# Antibody Fv variants against a YdhG-like domain-containing protein

The target is a bacterial YdhG-like domain-containing protein: MNSLNPEVTIFLDSLNHPLRFEIQLLREIILGSSKGLNENIKWNGPNYTFQDADRITMKIQPPKQIQLIFHRGAKKLEQPKQKLIQTDSKLLVWKENDRAIAGFKNMEDIKAAQEELKEIVIKWIEQSSE

The starting Fv, numbered sequentially along each chain: VH: QVQLQESGPGLVKPSETLSLTCTVSGFSISGESWHWVRQAPGKGLEWLGVIRRGGSTKYNTPFTSRLTISVDTSKNQFSLKLSSVTAADTAVYYCARGLGITLSHWGQGTLVTVSS VL: EIVLTQSPDFQSVTPKEKVTITCRASQSKGVIIHWYQQKPDQSPKLLIKHADLLESGIPSRFSGSGSGTDFTLTINSLEAEDAATYYCQQYNYGRYTFGQGTKLEIK

Predicted starting complex, target first:
């Protein structure tokens, strides 16, 4: 199911975060990209799983920007020989072949990237699911 | 253009090992996942198993004791061995390229008949 | 064990009509359905992934929908070349399961 998790909503509402609306739009984009994703709280932020595997984590502190961390979970896995997904996007800063970060500072950044981010989320779910 | 082509004997005797090879062209085999699926005459699709990037395998439960999938990166090929076959293993066998959670490209299929 | 049950098994259809095929998963957690078309004497072809994402080169008359355990493939103005057997498929924790198939024939 790709609906917002009420527990995550309550958590976010309690933070009084200056980028709360940006966080909300990112939650909607991620969950709207694939119906197989679920949302929970992990690492003090929204976290997205596919079949119980952690795949995307939203880092919301410090509150100057929001970062989406694309990964394959906390357990270290054998590194792929090349980047897990192939994309022309400049949104991703790669840390490892199976770990990348997209940063957003305001609503305009997110809206401009919306379709590109949907494509990245879909590809990540496809290529991170063995 | 990614193309997959199955090859191997079309007739196999009961109790022997069915052996097929899938030759991949237009793409490197080493970075992807590769599947075998079969279809008995007049029946539906049955997933047999996958070999993933990195060489790990997963087999459909009924086949875990009889099925081996392997890859030969130097020939850009992967293969199927199914031991101890019976008439119930008569089917068209397809190889397929995995796109993570779907099967994006399929071979033409090859009929294997198990008969004395 | 995941079981995908399609309905109907068989349907005789008239060109230009709307056709709906359903797929029901036996379990609801993390379910997402993909659809394949297999024309007579041909290999399967991926039509729709992630329940509703149309593959490149597939005509727009095909669409998918659904969530939870209930998923639907729709053909919104059937063409003669759509006579085929349609399969749903689920990925579940490294395993791939197909539905039993729905055969469409043209009247």
């Amino acid at each position: 199911m790709n609906s917002l998790n009420p527990e995550v909503t309550i958590f976010l509402d309690s933070l009084n975060h200056p980028l709360r609306f940006e966080i909300q739009l990112l939650r909607e984009i991620i969950l709207g990209s694939s119906k197989g994703l679920n949302e929970n709280i992990k690492w003090n932020g929204p976290n997205y799983t596919f079949q119980d595997a952690d795949r995307i984590t939203m880092k919301i502190q410090p509150p100057k920007q929001i970062q989406l961390i694309f990964h394959r979970g906390a357990k270290k896995l054998e590194q792929p020989k090349q980047k897990l997904i192939q994309t022309d996007s400049k949104l991703l800063v790669w840390k490892e072949n199976d770990r990348a970060i997209a940063g957003f500072k305001n609503m305009e950044d997110i809206k401009a990237a919306q379709e590109e981010l949907k494509e990245i989320v879909i590809k990540w779910i496809e290529q991170s699911s063995e | 253009q990614v193309q997959l082509q199955e090859s191997g004997p079309g007739l196999v005797k009961p109790s022997e090992t069915l052996s097929l090879t899938c030759t991949v062209s237009g793409f490197s085999i080493s970075g992807e996942s590769w599947h075998w699926v079969r279809q008995a005459p007049g029946k539906g699709l049955e997933w047999l198993g996958v070999i993933r990037r990195g060489g790990s395998t997963k087999y459909n439960t009924p086949f875990t004791s009889r099925l081996t999938i392997s890859v030969d990166t130097s020939k850009n090929q992967f293969s199927l061995k199914l031991s101890s076959v019976t008439a119930a293993d008569t089917a068209v066998y397809y190889c397929a390229r995995g796109l993570g959670i779907t099967l994006s490209h399929w071979g033409q299929g090859t009929l294997v008949t198990v008969s004395s | 064990e995941i079981v995908l049950t399609q309905s109907p098994d068989f349907q005789s259809v008239t060109p230009k009509e709307k056709v709906t095929i359903t797929c029901r998963a036996s379990q609801s957690k993390g379910v997402i359905i993909h659809w394949y078309q297999q024309k007579p004497d041909q290999s399967p072809k991926l039509l729709i992934k992630h329940a509703d994402l149309l593959e490149s080169g597939i005509p727009s008359r095909f669409s998918g929908s659904g969530s939870g355990t209930d998923f639907t493939l729709t053909i919104n103005s059937l063409e003669a070349e759509d006579a085929a057997t349609y399969y749903c498929q689920q990925y579940n924790y490294g395993r791939y399961t197909f539905g039993q198939g729905t055969k469409l024939e043209i009247k």

All structures and binding outcomes here are computed predictions, untested by experiment.

1. The first variant changes VH glycine 100 to arginine in CDR-H3, where the glycine grazes target Glu126 and Gln127. The result is a large predicted loss, and the starting design remains the current lead. No reliable binding pose emerges, probably because a long side chain has no room so close to the target helix.

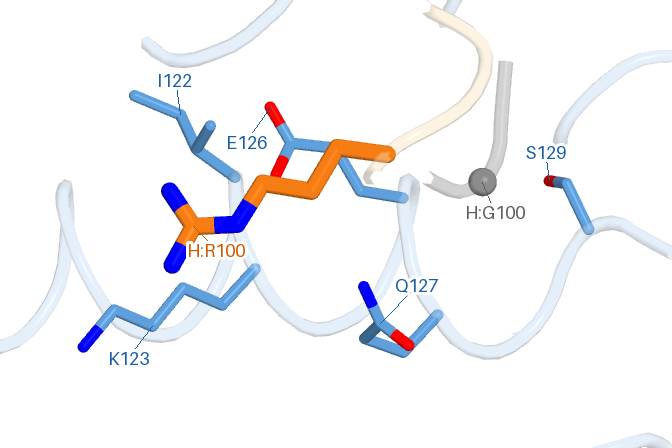
VH glycine 100 (gray) to arginine (orange), overlaid on the earlier pose near target Glu126 and Gln127 (blue). These views use one predicted model apiece and draw its polar contacts as dashes; the text follows the consensus of the predictions, so the two can differ.

2. VH serine 56 to glycine in CDR-H2 comes with VH isoleucine 101 to valine in CDR-H3. The serine has no persistent contact, while the isoleucine packs against target Phe50. This variant is a far poorer predicted binder and cannot be placed with confidence. Valine may cover the ring less well, or glycine may loosen its loop.

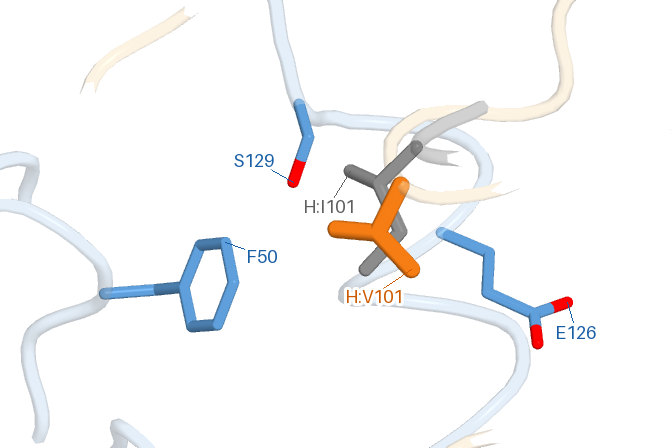
VH isoleucine 101 to valine, with target Phe50, Glu126 and Ser129.

3. Next are VH leucine 99 to histidine in CDR-H3 and VL leucine 53 to methionine in CDR-L2. The first leucine brushes target Glu126 and Gln127, and the second rests on target Ile122. The modelled interface deteriorates sharply. In a shifted pose, the histidine meets target Ile122 and hydrogen-bonds to Glu119, while the methionine only skims target Gly32. VH Arg53 loses its bond to target Gln127, so the shift seems to cost more than it returns.

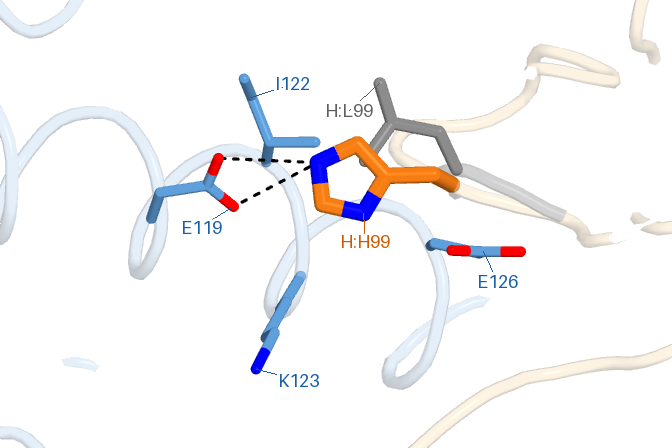
VH leucine 99 to histidine near target Glu119 and Ile122, with the old binder overlaid on the new pose.

4. VL tyrosine 91 to phenylalanine alters a CDR-L3 residue that lies against target Phe50, Gln51 and Ser129. The change is expected to enhance affinity and gives a new lead. Phenylalanine keeps the backbone hydrogen bond to target Gln51 and the Ser129 contact. Nearby packing rearranges, with VH Ile101 replacing VL Lys49 and His50 against target Glu126. The site may prefer a ring with no hydroxyl to desolvate.

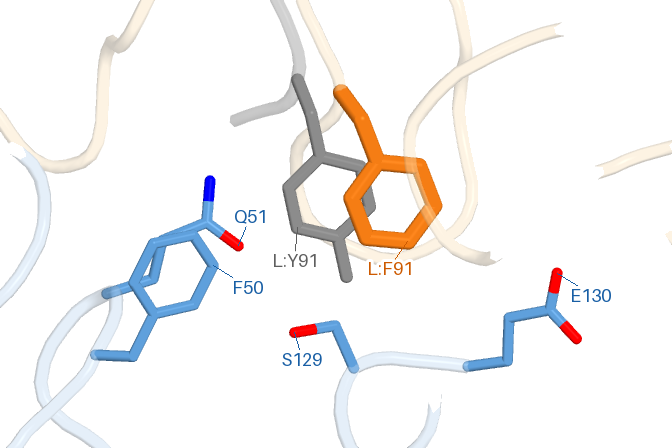
VL tyrosine 91 to phenylalanine, with target Phe50, Gln51 and Ser129.

5. VH glycine 54 to tyrosine in CDR-H2 is paired with VL isoleucine 32 to glutamine in CDR-L1. The glycine has no lasting partner, and the isoleucine leans on target Lys35. Predicted binding falls far below that of the current lead, with no dependable pose. Glutamine may spoil a nonpolar contact, though tyrosine could equally strain its loop.

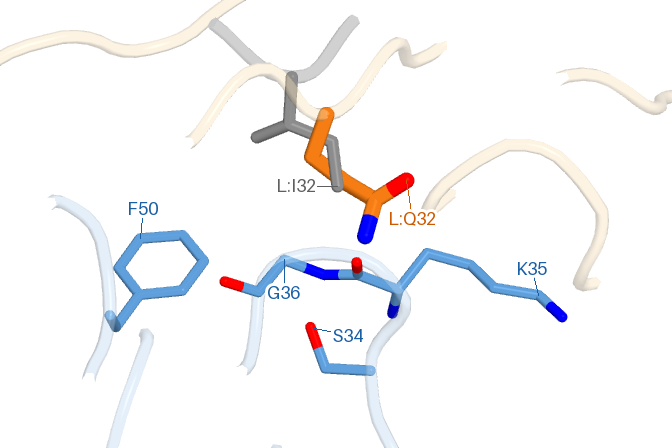
VL isoleucine 32 to glutamine, with target Lys35, Gly36 and Phe50.

6. This variant changes VH arginine 53 to tyrosine in CDR-H2 and VL histidine 50 to glutamine in CDR-L2. The arginine hydrogen-bonds to target Gln127 and the Leu84 backbone. The histidine bonds to target Ser34 and Glu126 and packs against Ser34, Phe50 and Ile125. The pair is expected to reduce affinity greatly. No convincing pose remains, plausibly because two polar anchors are disturbed at once.

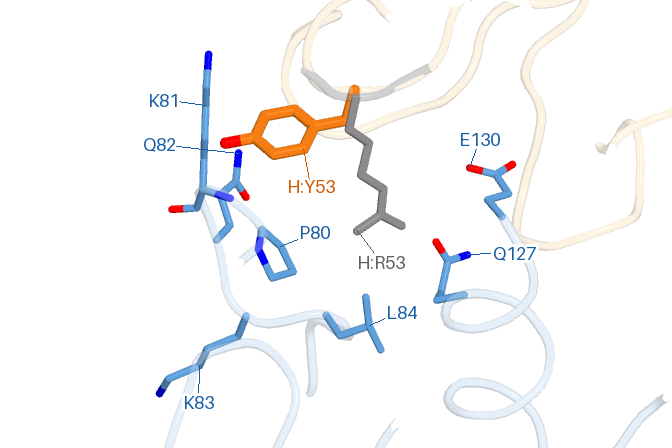
VH arginine 53 to tyrosine, overlaid on the earlier pose near target Leu84 and Gln127.

7. VL alanine 51 to valine in CDR-L2 accompanies VL tyrosine 96 to phenylalanine in CDR-L3. The alanine just reaches target Lys35, and the tyrosine makes no stable contact. The modelled interface improves, and both changes join the current lead. Valine packs against target Lys35, while VL Ile32 trades that lysine for target Phe50. Added nonpolar contact may explain the gain, although VL Phe96, still without a partner, could help indirectly.

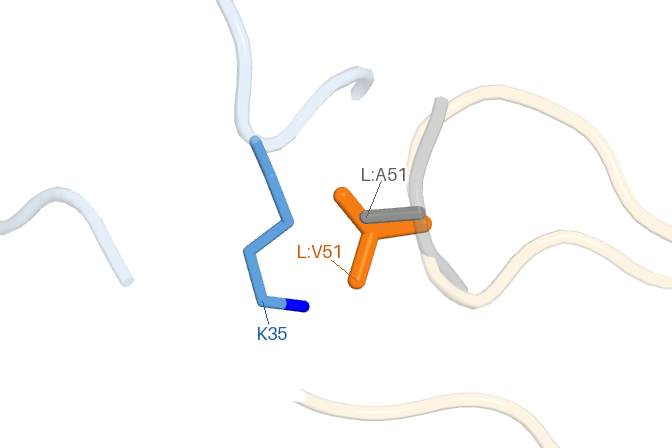
VL alanine 51 to valine, with target Lys35.

8. VH glycine 100 to arginine returns in the current lead, where the glycine still lightly touches target Glu126 and Gln127. Again there is a large predicted loss and no trustworthy pose. The VL changes apparently make no extra room beside the helix.

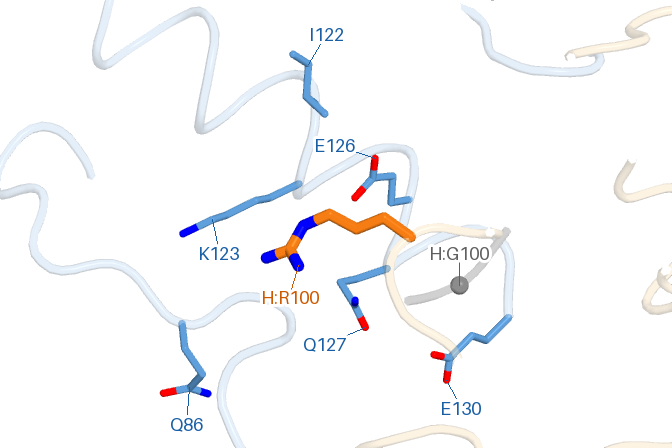
VH glycine 100 to arginine, overlaid on the earlier pose near target Lys123, Glu126 and Gln127.

9. VH leucine 99 to tyrosine is combined with VL aspartate 52 to lysine in CDR-L2. The leucine skims target Glu126 and Gln127, and the aspartate forms a salt bridge with target Lys35. The variant is a much poorer predicted binder. It docks differently, with the tyrosine on target Asp13 and the lysine just reaching target Pro6. Repulsion from target Lys35 is a likely cause, and the tyrosine's bulk may contribute.

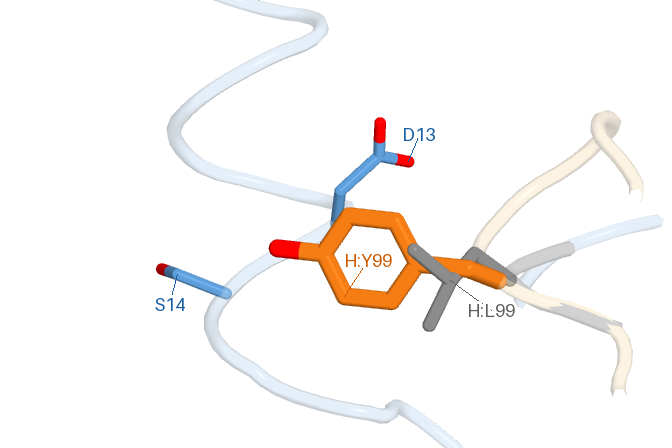
VH leucine 99 to tyrosine near target Asp13 and Ser14, with the old binder overlaid on the new pose.

10. VL phenylalanine 91 to tyrosine puts the hydroxyl back on a residue that contacts target Gln51 and Ser129. The modelled interface deteriorates, so phenylalanine stays. Both contacts persist and leave the difference unexplained, although VH Arg53 does lose its bond to the target Leu84 backbone.

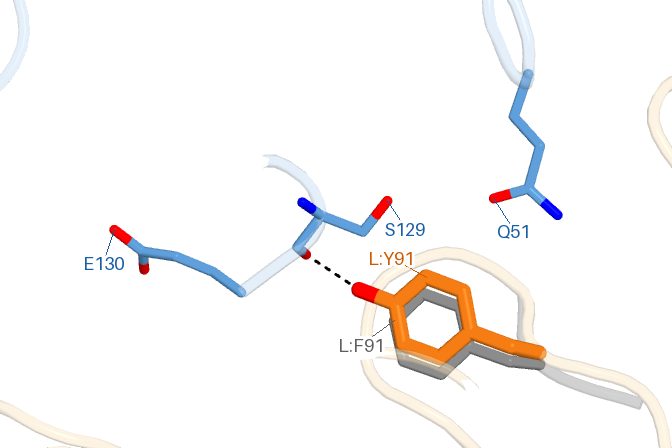
VL phenylalanine 91 to tyrosine, with target Gln51, Ser129 and Glu130.

11. Here the changes are VL isoleucine 32 to leucine and, in CDR-L3, VL tyrosine 93 to lysine. The isoleucine sits on target Phe50, while the tyrosine by now has no consistent contact. This is a better predicted binder and becomes the current lead. Leucine spans target Lys35, Gly36 and Phe50, and the new lysine only brushes target Gln51. Leucine's shape probably fits better, but neither change is tested alone.

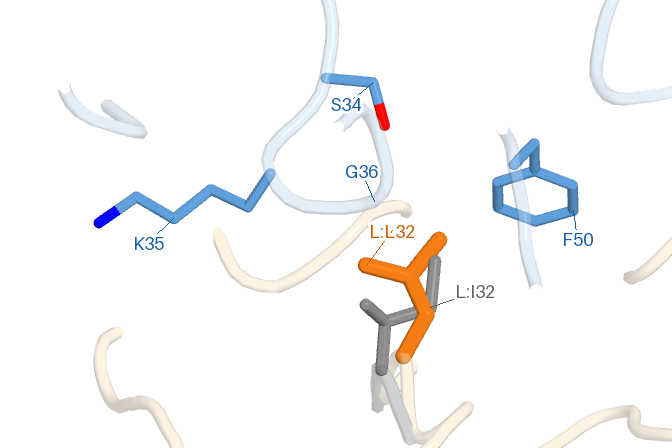
VL isoleucine 32 to leucine, with target Lys35, Gly36 and Phe50.

12. VH glycine 31 to serine in CDR-H1 comes with VH leucine 99 to threonine. The glycine grazes target Gln82, and the leucine target Glu126 and Gln127. Predicted affinity is essentially unchanged, and the current lead stands. Serine stays peripheral, while threonine makes a backbone hydrogen bond to target Gln127. This position may accept a small side chain more readily than a ring.

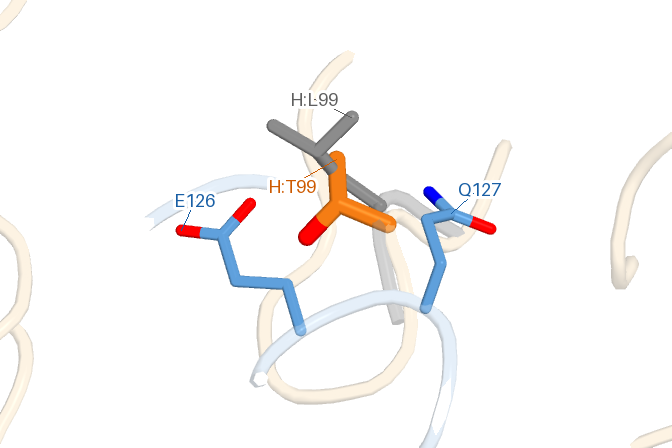
VH leucine 99 to threonine, with target Glu126 and Gln127.

13. VH serine 33 to proline in CDR-H1 is paired with VL lysine 49 to arginine in the framework. The serine has no regular partner, and the lysine forms a salt bridge with target Glu126. The modelled interface holds level, and neither change is kept. Proline adds no contact and arginine preserves the bridge, suggesting that either positive side chain serves.

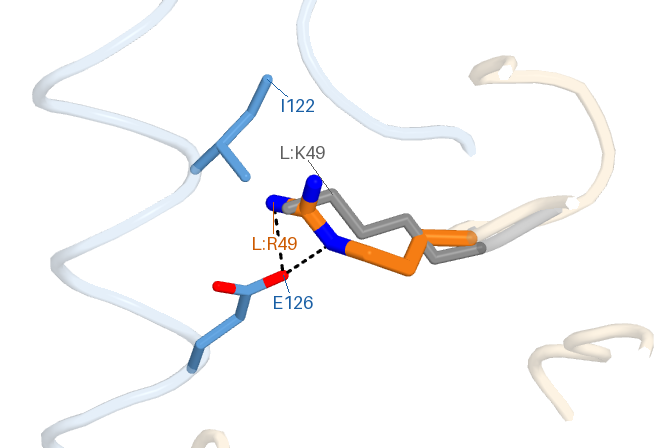
VL lysine 49 to arginine, with target Ile122 and Glu126.

14. VH serine 33 to arginine accompanies VH arginine 53 to phenylalanine. The serine is unengaged, whereas VH Arg53 bonds to target Leu84 and Gln127. There is no clear predicted gain or loss, so the current lead stays. VH Arg33 hydrogen-bonds to target Gln127 and the Ser129 backbone, but approaches the like charge of target Arg72. The phenylalanine packs along target Glu78, Gln79 and Pro80, and its loop gains hydrogen bonds to Glu78. These contacts may roughly offset the repulsion and lost bonds.

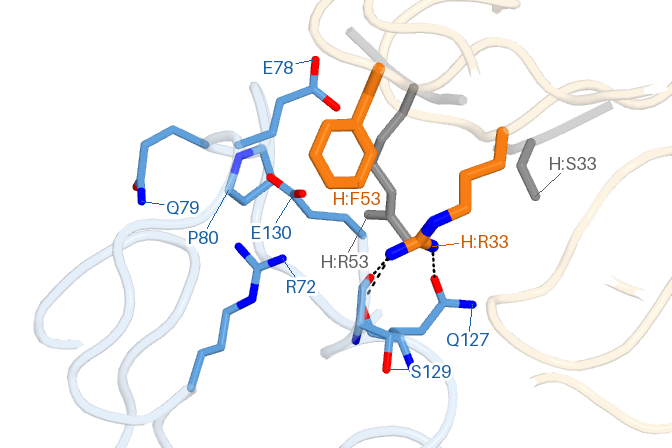
VH arginine 53 to phenylalanine and VH serine 33 to arginine, with target Arg72, Glu78, Pro80 and Gln127.

The best design is variant 11, a far better predicted binder than the start. It carries VL Leu32, Val51, Phe91, Lys93 and Phe96: VH: QVQLQESGPGLVKPSETLSLTCTVSGFSISGESWHWVRQAPGKGLEWLGVIRRGGSTKYNTPFTSRLTISVDTSKNQFSLKLSSVTAADTAVYYCARGLGITLSHWGQGTLVTVSS VL: EIVLTQSPDFQSVTPKEKVTITCRASQSKGVLIHWYQQKPDQSPKLLIKHVDLLESGIPSRFSGSGSGTDFTLTINSLEAEDAATYYCQQFNKGRFTFGQGTKLEIK

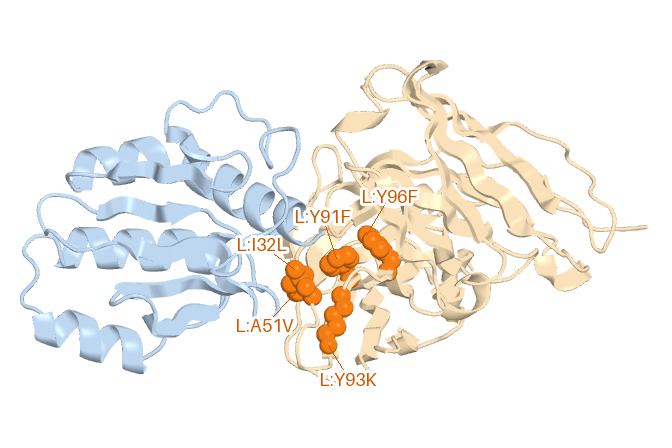
The final complex, with the target pale blue, the binder pale orange and side chains that differ from the start as orange spheres.

Against this target, the predictions favor close nonpolar packing supported by matched charges. Aliphatic VH Ile101 and VL Leu32 cover target Phe50, VL Val51 meets target Lys35, and VL Leu53 rests on target Ile122. At VL 91, beside target Gln51 and Ser129, phenylalanine is preferred to tyrosine.

The favored salt bridges join VL Asp52 to target Lys35, VL Lys29 to target Asp52, and lysine or arginine at VL 49 to target Glu126. VL His50 supplies hydrogen bonds to target Ser34 and Glu126. A VH arginine engages target Gln127, from position 53 or, when phenylalanine sits there, from 33.

The predictions argue most directly against arginine at VH 100, where glycine seems to suit the tight space. Less certainly, since these changes come in pairs, they disfavor rings at VH 99, a shorter side chain at VH 101, glutamine at VL 32 or 50, and a positive charge at VL 52.